Biochemist: How does a nanobody grip a largely helical surface where greasy side chains sit among charged ones? The target is a TfoX/Sxy family protein from Bacteroidota.

Target sequence: MSEVHFQNIGRALSDEFDTTAGQMFGKPCFKTPGNKAFAAFFKGEMVFKLGKVEVDQLKDKYAGSVNWDPSGKGRPMKDWIQVPEEFQEDWQDLARNAFAFVANA

Starting nanobody: QVQLQESGGGLVQPGGSLRLSCAASGSTFNIFAMGWYRQVPGKERELVATILVNGSTTFADSARGRFTISRGNAKNTVYLQMNNLKPEDTAVYYCWSFQPFSPRGSTWGQGTQVTVSS

Backbone model:
Amino acid sequence: MSEVHFQNIGRALSDEFDTTAGQMFGKPCFKTPGNKAFAAFFKGEMVFKLGKVEVDQLKDKYAGSVNWDPSGKGRPMKDWIQVPEEFQEDWQDLARNAFAFVANA
Amino acid sequence: QVQLQESGGGLVQPGGSLRLSCAASGSTFNIFAMGWYRQVPGKERELVATILVNGSTTFADSARGRFTISRGNAKNTVYLQMNNLKPEDTAVYYCWSFQPFSPRGSTWGQGTQVTVSS
């Protein structure tokens, strides 16, 4: 189940980086110790804040990935990527990348 | 590529101490985090401690208060000081490093055995 995988990633990140669980746009998310969201669970998939340059490159790598549009009303965020469940084996490292991006920003 | 080499494992009595070392070599300038996992046969690897490039440290509940993690300066070496060891700490300890901006930025050492026994 992708939701269980998301939760396991959150537990691992809490142990690794002292992250906390929270909500963003009403969706479950992970936050840095500085209370900045960097990853979330959306419609059975994970979304990651990696910045526009990295997100644009990753869309070529992950077929079916899109900029995250949390409202569904055609307002995707340029610095967040939504990564399909078929690539969930990469989600944990993507979450670590997102943590590093947001923590260093 | 990063290569990790652990050392310092061994046999120790309950209540004793050990210091594990992990030396990173290769393309190390982008390492964001280093740390230690451990694994008991038949169980999943579990996080023990992490140190970030900025010096911040994090510990799993089982290690908090008994273990410390530190980094040697220019050597990209990480140390895990384990005090007041218990039989439950018996495991293979793996060094771990993470470099961001790669789909699989994790690197693992070969592991070093720690055995806590009377």
């Amino acid at each position: 189940m992708s939701e269980v995988h998301f939760q396991n990633i959150g537990r691992a990140l809490s142990d690794e980086f002292d992250t906390t669980a929270g909500q963003m746009f009403g969706k479950p998310c992970f936050k840095t110790p500085g209370n900045k969201a960097f990853a979330a669970f959306f419609k059975g998939e994970m979304v990651f804040k990696l910045g526009k340059v990295e997100v644009d490159q990753l869309k070529d790598k992950y077929a079916g990935s899109v900029n995250w549009d949390p409202s569904g009303k055609g307002r995707p965020m340029k610095d967040w990527i939504q990564v399909p469940e078929e690539f969930q084996e990469d989600w944990q490292d993507l979450a670590r990348n997102a943590f590093a991006f947001v923590a260093n920003a | 590529q990063v290569q990790l080499q652990e050392s310092g494992g061994g046999l120790v009595q309950p209540g004793g101490s050990l210091r594990l070392s992990c030396a990173a070599s290769g393309s190390t300038f982008n390492i964001f985090a280093m740390g230690w996992y451990r694994q008991v046969p038949g169980k999943e690897r579990e996080l023990v401690a992490t140190i970030l490039v900025n010096g911040s440290t994090t510990f799993a509940d089982s290690a908090r208060g008994r273990f410390t993690i530190s980094r040697g300066n220019a050597k990209n070496t990480v140390y895990l000081q384990m005090n007041n060891l218990k039989p439950e700490d018996t495991a293979v300890y793996y060094c771990w490093s993470f470099q961001p901006f790669s789909p699989r930025g994790s690197t693992w050492g070969q592991g070093t055995q720690v055995t806590v026994s009377s």

Structural biologist: It has to cover the hydrophobic groups without leaving buried charges unpaired. Every structure and binding effect here is a computed judgment, not a measurement. Numbering runs sequentially along each chain, with no antibody scheme, and each mutant is built on and compared with the current lead.

Biochemist: After F98Y, F101D and P103E in CDR3, does binding go down?

Structural biologist: Yes, it is predicted to fall sharply, with no reliable pose. Binder Phe98 originally lies against target Asp93, Arg96 and Asn97. Two added acids near this partly acidic surface may be costly, but the swaps can't be separated.

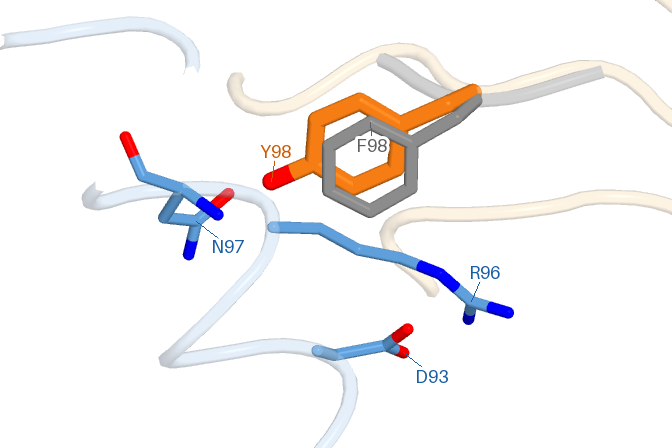
F98Y laid onto the earlier pose near target Asp93, Arg96 and Asn97, with the old side chain gray, the new one orange and target residues blue. Throughout, dashed lines are the polar contacts of just the one model drawn; the text goes by what most predictions agree on, which may be fewer bonds.

Biochemist: Would F32W with P103F be a step backward?

Structural biologist: Yes, predicted binding worsens. In CDR1, Trp32 keeps phenylalanine's contacts with target Phe17, Phe99 and Ala100, while binder Phe103 loses proline's contact with target Lys61. Removing proline may also loosen CDR3.

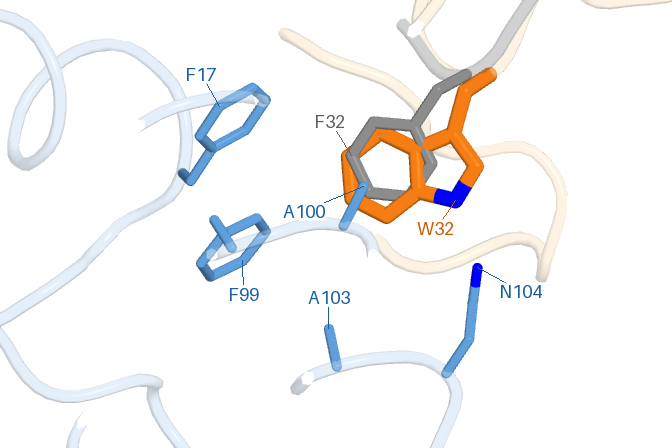
F32W beside target Phe17, Phe99, Ala100, Ala103 and Asn104.

Biochemist: How is binding affected by T50E and F101N?

Structural biologist: Very negatively in the model, which finds no convincing placement. Thr50 in CDR2 hydrogen-bonds to the backbone of target Glu16, so a glutamate there could meet repulsion. Losing the binder's Phe101 ring may contribute.

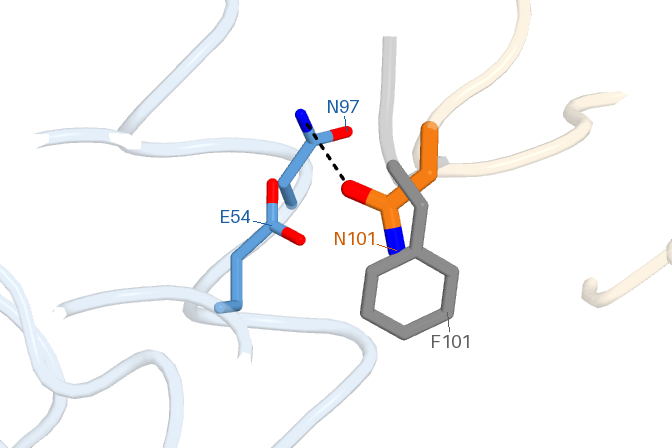
F101N with target Glu54 and Asn97.

Biochemist: Do T50A and R104A impair binding?

Structural biologist: No, predicted binding is left about intact. Binder Ala50 still touches target Glu16, and although its hydrogen bond is gone, binder Thr58 gains bonds to the backbone of target Asp15 and Glu16, perhaps compensating. Binder Arg104 only grazed the target; alanine rests on target Asn97. The current lead stays.

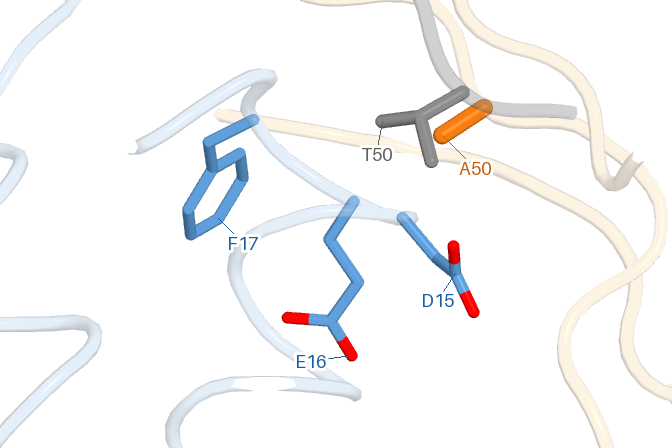
T50A near target Asp15, Glu16 and Phe17.

Biochemist: Does binding drop after F32Q and S102I?

Structural biologist: Yes, the prediction drops steeply and the pose becomes uncertain. Glutamine probably suits the target's Phe17 and Phe99 less well than a ring does. Branched isoleucine might also disturb binder Ser102's backbone bond to target Asn97.

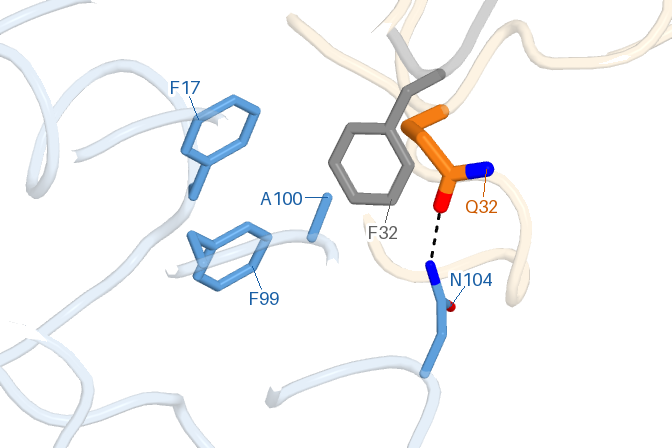
F32Q facing target Phe17, Phe99, Ala100 and Asn104.

Biochemist: Are L52V and F101L a step backward?

Structural biologist: More like standing still, by prediction. Binder Val52 keeps target Phe17 but loses Phe99, and binder Leu101 merely brushes target Asn97, where there was a backbone bond. Both remain hydrophobic, which may be why they are tolerated. Neither is kept.

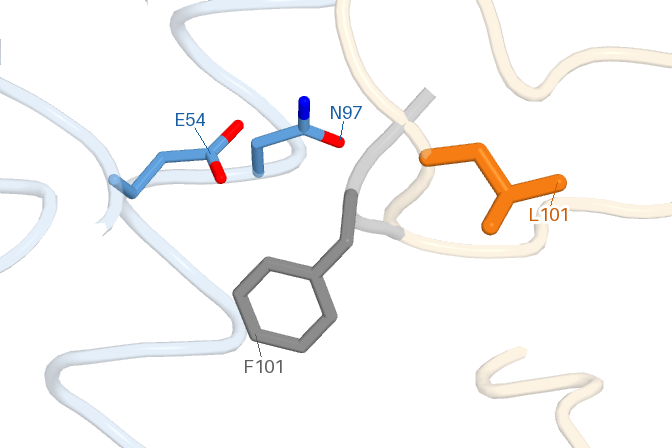
F101L beside target Glu54 and Asn97.

Biochemist: What do T50W and L52P do to binding?

Structural biologist: They hurt it badly in the model, leaving no dependable pose. Tryptophan may crowd target Glu16, while proline could distort CDR2 and sacrifice leucine's packing on target Phe17 and Phe99.

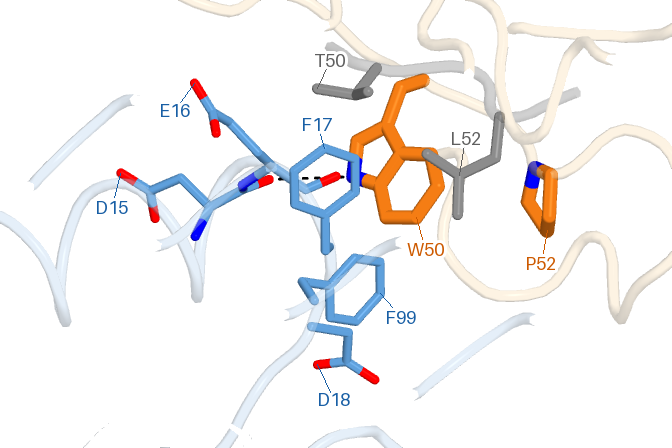
T50W and L52P with target Asp15 through Asp18 and Phe99.

Biochemist: Is binding impaired by A33K, R104T and S106W?

Structural biologist: Yes, severely, and the predicted pose is unresolved. Binder Ala33 sits against target Phe17, an awkward place for a long, charged chain. Tryptophan also removes the hydroxyl of binder Ser106, which hydrogen-bonds to target Asp93 and Arg96. Either could matter.

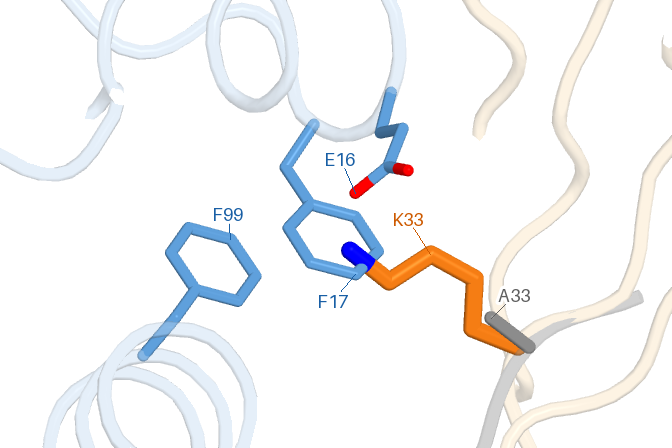
A33K laid onto the earlier pose near target Glu16, Phe17 and Phe99.

Biochemist: With T50F and F98Y, does binding go down?

Structural biologist: Yes, computed binding is far worse, with no clear docking. Phenylalanine may be too bulky against target Glu16, and tyrosine's hydroxyl may not fit beside target Arg96. Both F98Y mutants fare poorly, but neither isolates it.

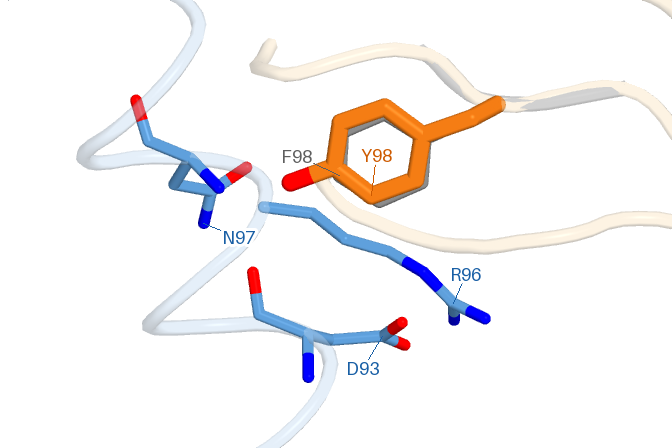
F98Y laid onto the earlier pose beside target Asp93, Arg96 and Asn97.

Biochemist: Would F98I and S102D set the binder back?

Structural biologist: Yes, a long way in the prediction, and no pose is trustworthy. Isoleucine lacks the flat face that binder Phe98 offers target Arg96, and binder Asp102 adds charge where serine's backbone held target Asn97.

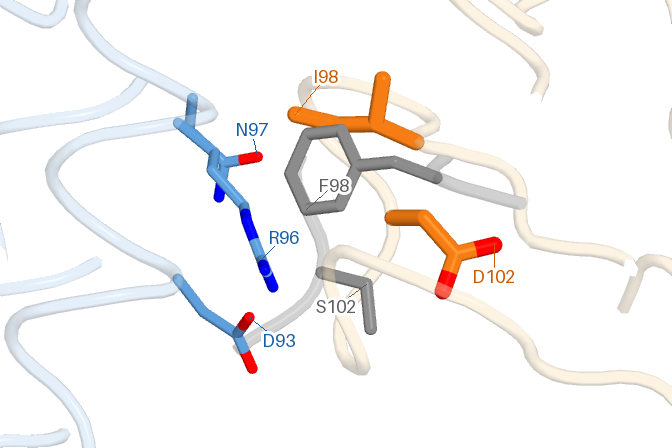
F98I and S102D with target Asp93, Arg96 and Asn97.

Biochemist: How does binding respond to L52I and S56Y in CDR2?

Structural biologist: Positively, the model says, and this becomes the current lead. Binder Ser56 had no stable contact, whereas tyrosine hydrogen-bonds to target Asp18 and packs against it and Pro33. Binder Ile52 keeps target Phe17 but loses Phe99, and some packing elsewhere lapses. Tyrosine's reach plausibly explains the gain, though the swaps come together.

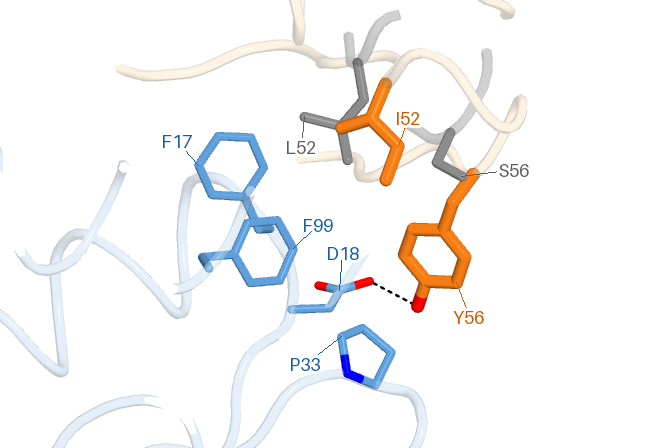
S56Y and L52I with target Phe17, Asp18, Pro33 and Phe99.

Biochemist: Do N54K and F101H impair binding?

Structural biologist: Yes, predicted binding is impaired. In the current lead, binder Phe101 packs against target Leu50, Glu54 and Asn97. The more polar histidine keeps only the Glu54 packing and the backbone bond to Asn97. Binder position 54 hardly reaches the target either way, so I suspect the lost packing.

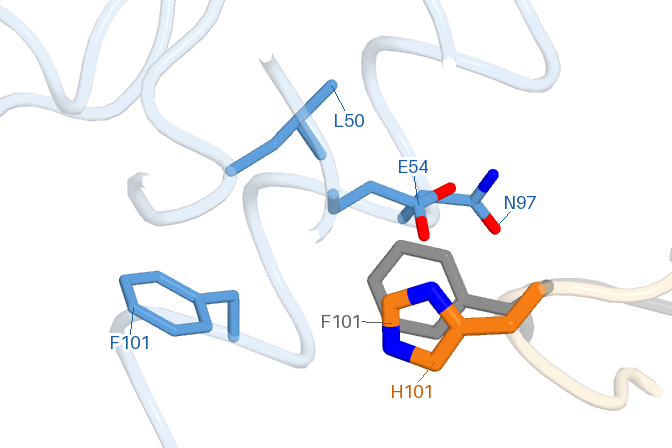
F101H among target Leu50, Glu54, Asn97 and Phe101.

Biochemist: After Y56F and F101A, does binding decline?

Structural biologist: Yes, it is expected to. Without the hydroxyl, binder Phe56 loses the hydrogen bond to target Asp18, and its Pro33 contact goes too. Binder Ala101 retains only the backbone bond, and neighboring Pro100 comes off target Asn97 and Ala100. Both swaps remove contacts, so either may be responsible.

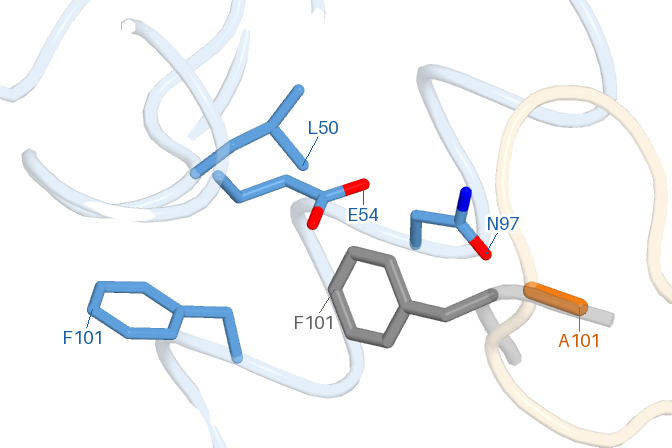
F101A among target Leu50, Glu54, Asn97 and Phe101.

Biochemist: Would N54D and T58I be a step backward?

Structural biologist: Yes, a large predicted one, with no credible pose. Binder Thr58 lies against target Glu16 and Asp18, where isoleucine could bury polar groups without offering them a partner. Binder Asp54 also adds negative charge at the rim.

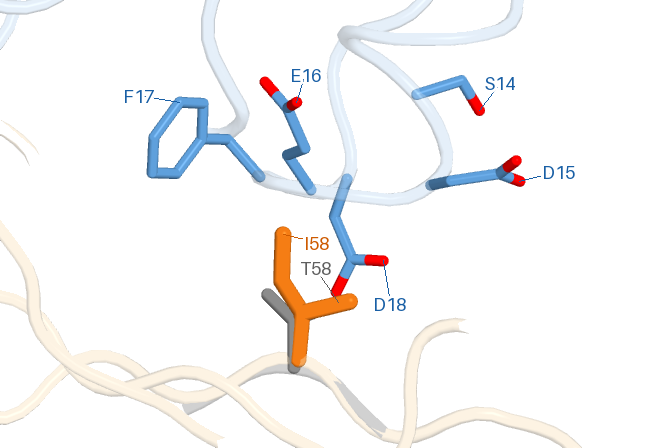
T58I laid onto the earlier pose along target Ser14 through Asp18.

Biochemist: How is binding affected by V53T and G105L?

Structural biologist: Positively, by prediction, and both carry forward. Binder Val53 only skimmed target Asn104; threonine has a similar shape, but hydrogen-bonds to it. Binder Leu105 packs against target Asp93, where glycine had no lasting contact in the current lead. Binder Phe32 also gains target Ala103.

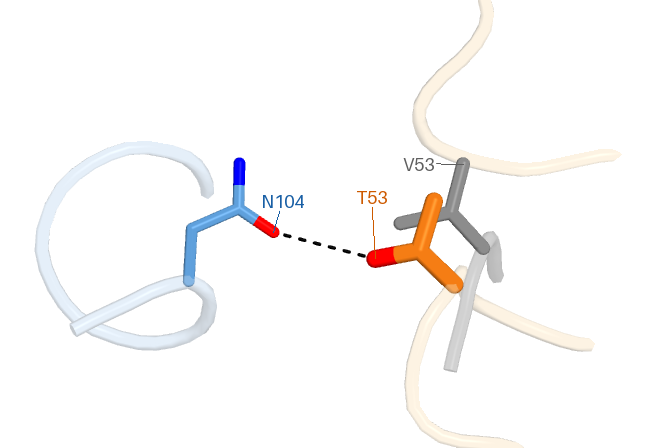
V53T beside target Asn104.

Biochemist: Do T58N, Q99R and S106D impair binding?

Structural biologist: No, they improve predicted binding, and all join the current lead. Binder Thr58 only packed there, but asparagine's amide hydrogen-bonds to the backbone of target Asp15 and Glu16. Binder Ser106 had lost its contacts by now; aspartate forms a salt bridge with target Arg96, despite sitting near the like charge of Glu16. Binder position 99 makes no consistent contact before or after. The credit can't be divided.

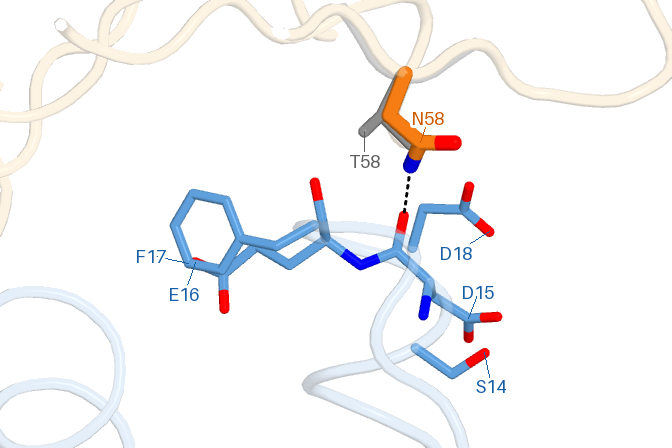
T58N along target Ser14 through Asp18.

Biochemist: After A33T and D106W, does binding go down?

Structural biologist: Yes, heavily in the model, with no settled pose. Tryptophan removes the salt bridge to target Arg96, and threonine may crowd target Phe17. Both mutants with tryptophan at 106 also change binder Ala33, so the cause stays ambiguous.

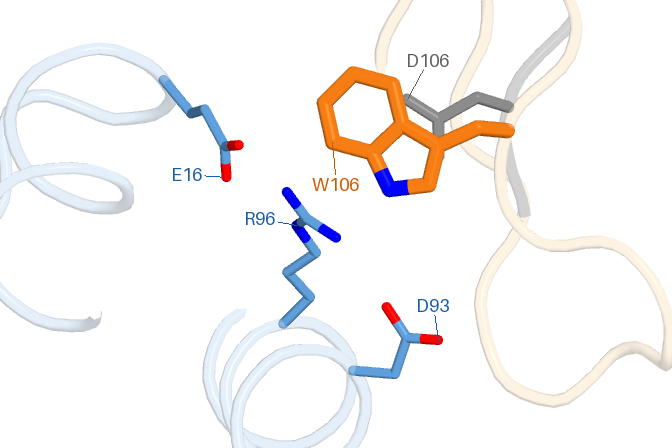
D106W near target Glu16, Asp93 and Arg96.

Biochemist: Which design is best overall?

Structural biologist: The one carrying L52I, V53T, S56Y, T58N, Q99R, G105L and S106D. It is predicted to bind far better than the start, with a confident interface.

Final sequence: QVQLQESGGGLVQPGGSLRLSCAASGSTFNIFAMGWYRQVPGKERELVATIITNGYTNFADSARGRFTISRGNAKNTVYLQMNNLKPEDTAVYYCWSFRPFSPRLDTWGQGTQVTVSS

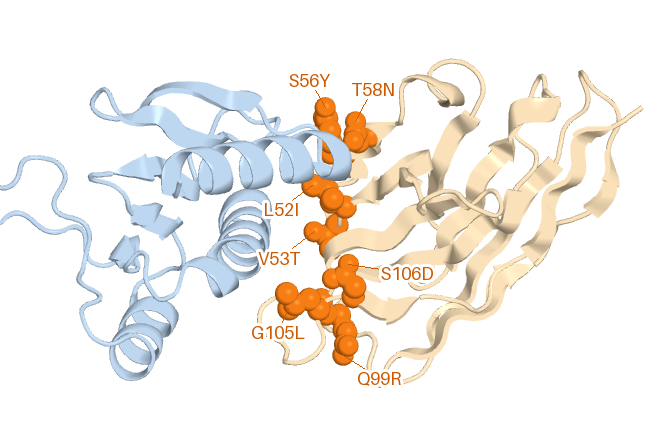
The final complex, target pale blue and binder pale orange, with side chains that differ from the start as orange spheres.

Biochemist: So what does this target want from a binder?

Structural biologist: The predictions favor a hydrophobic core with well-matched polar partners around it. Binder Ala33, Ile52, Trp96 and Phe98 cover target Phe17, while binder Phe32 lies on target Phe99 and Ala100. Binder position 101 seems to want a large nonpolar side chain against target Leu50, Glu54 and Asn97, and position 50 a small one against target Glu16.

Around that core, they favor binder Tyr56 for target Asp18 and Pro33, Asn58 for the Asp15 and Glu16 backbone, Thr53 for Asn104, Leu105 for Asp93, and Asp106 for Arg96. They disfavor bulk or charge at binder 33 and 50, polar replacements at 32 and 101, changes to Phe98, isoleucine at 58 and tryptophan at 106. Every mutant combines swaps, so these preferences remain inferences.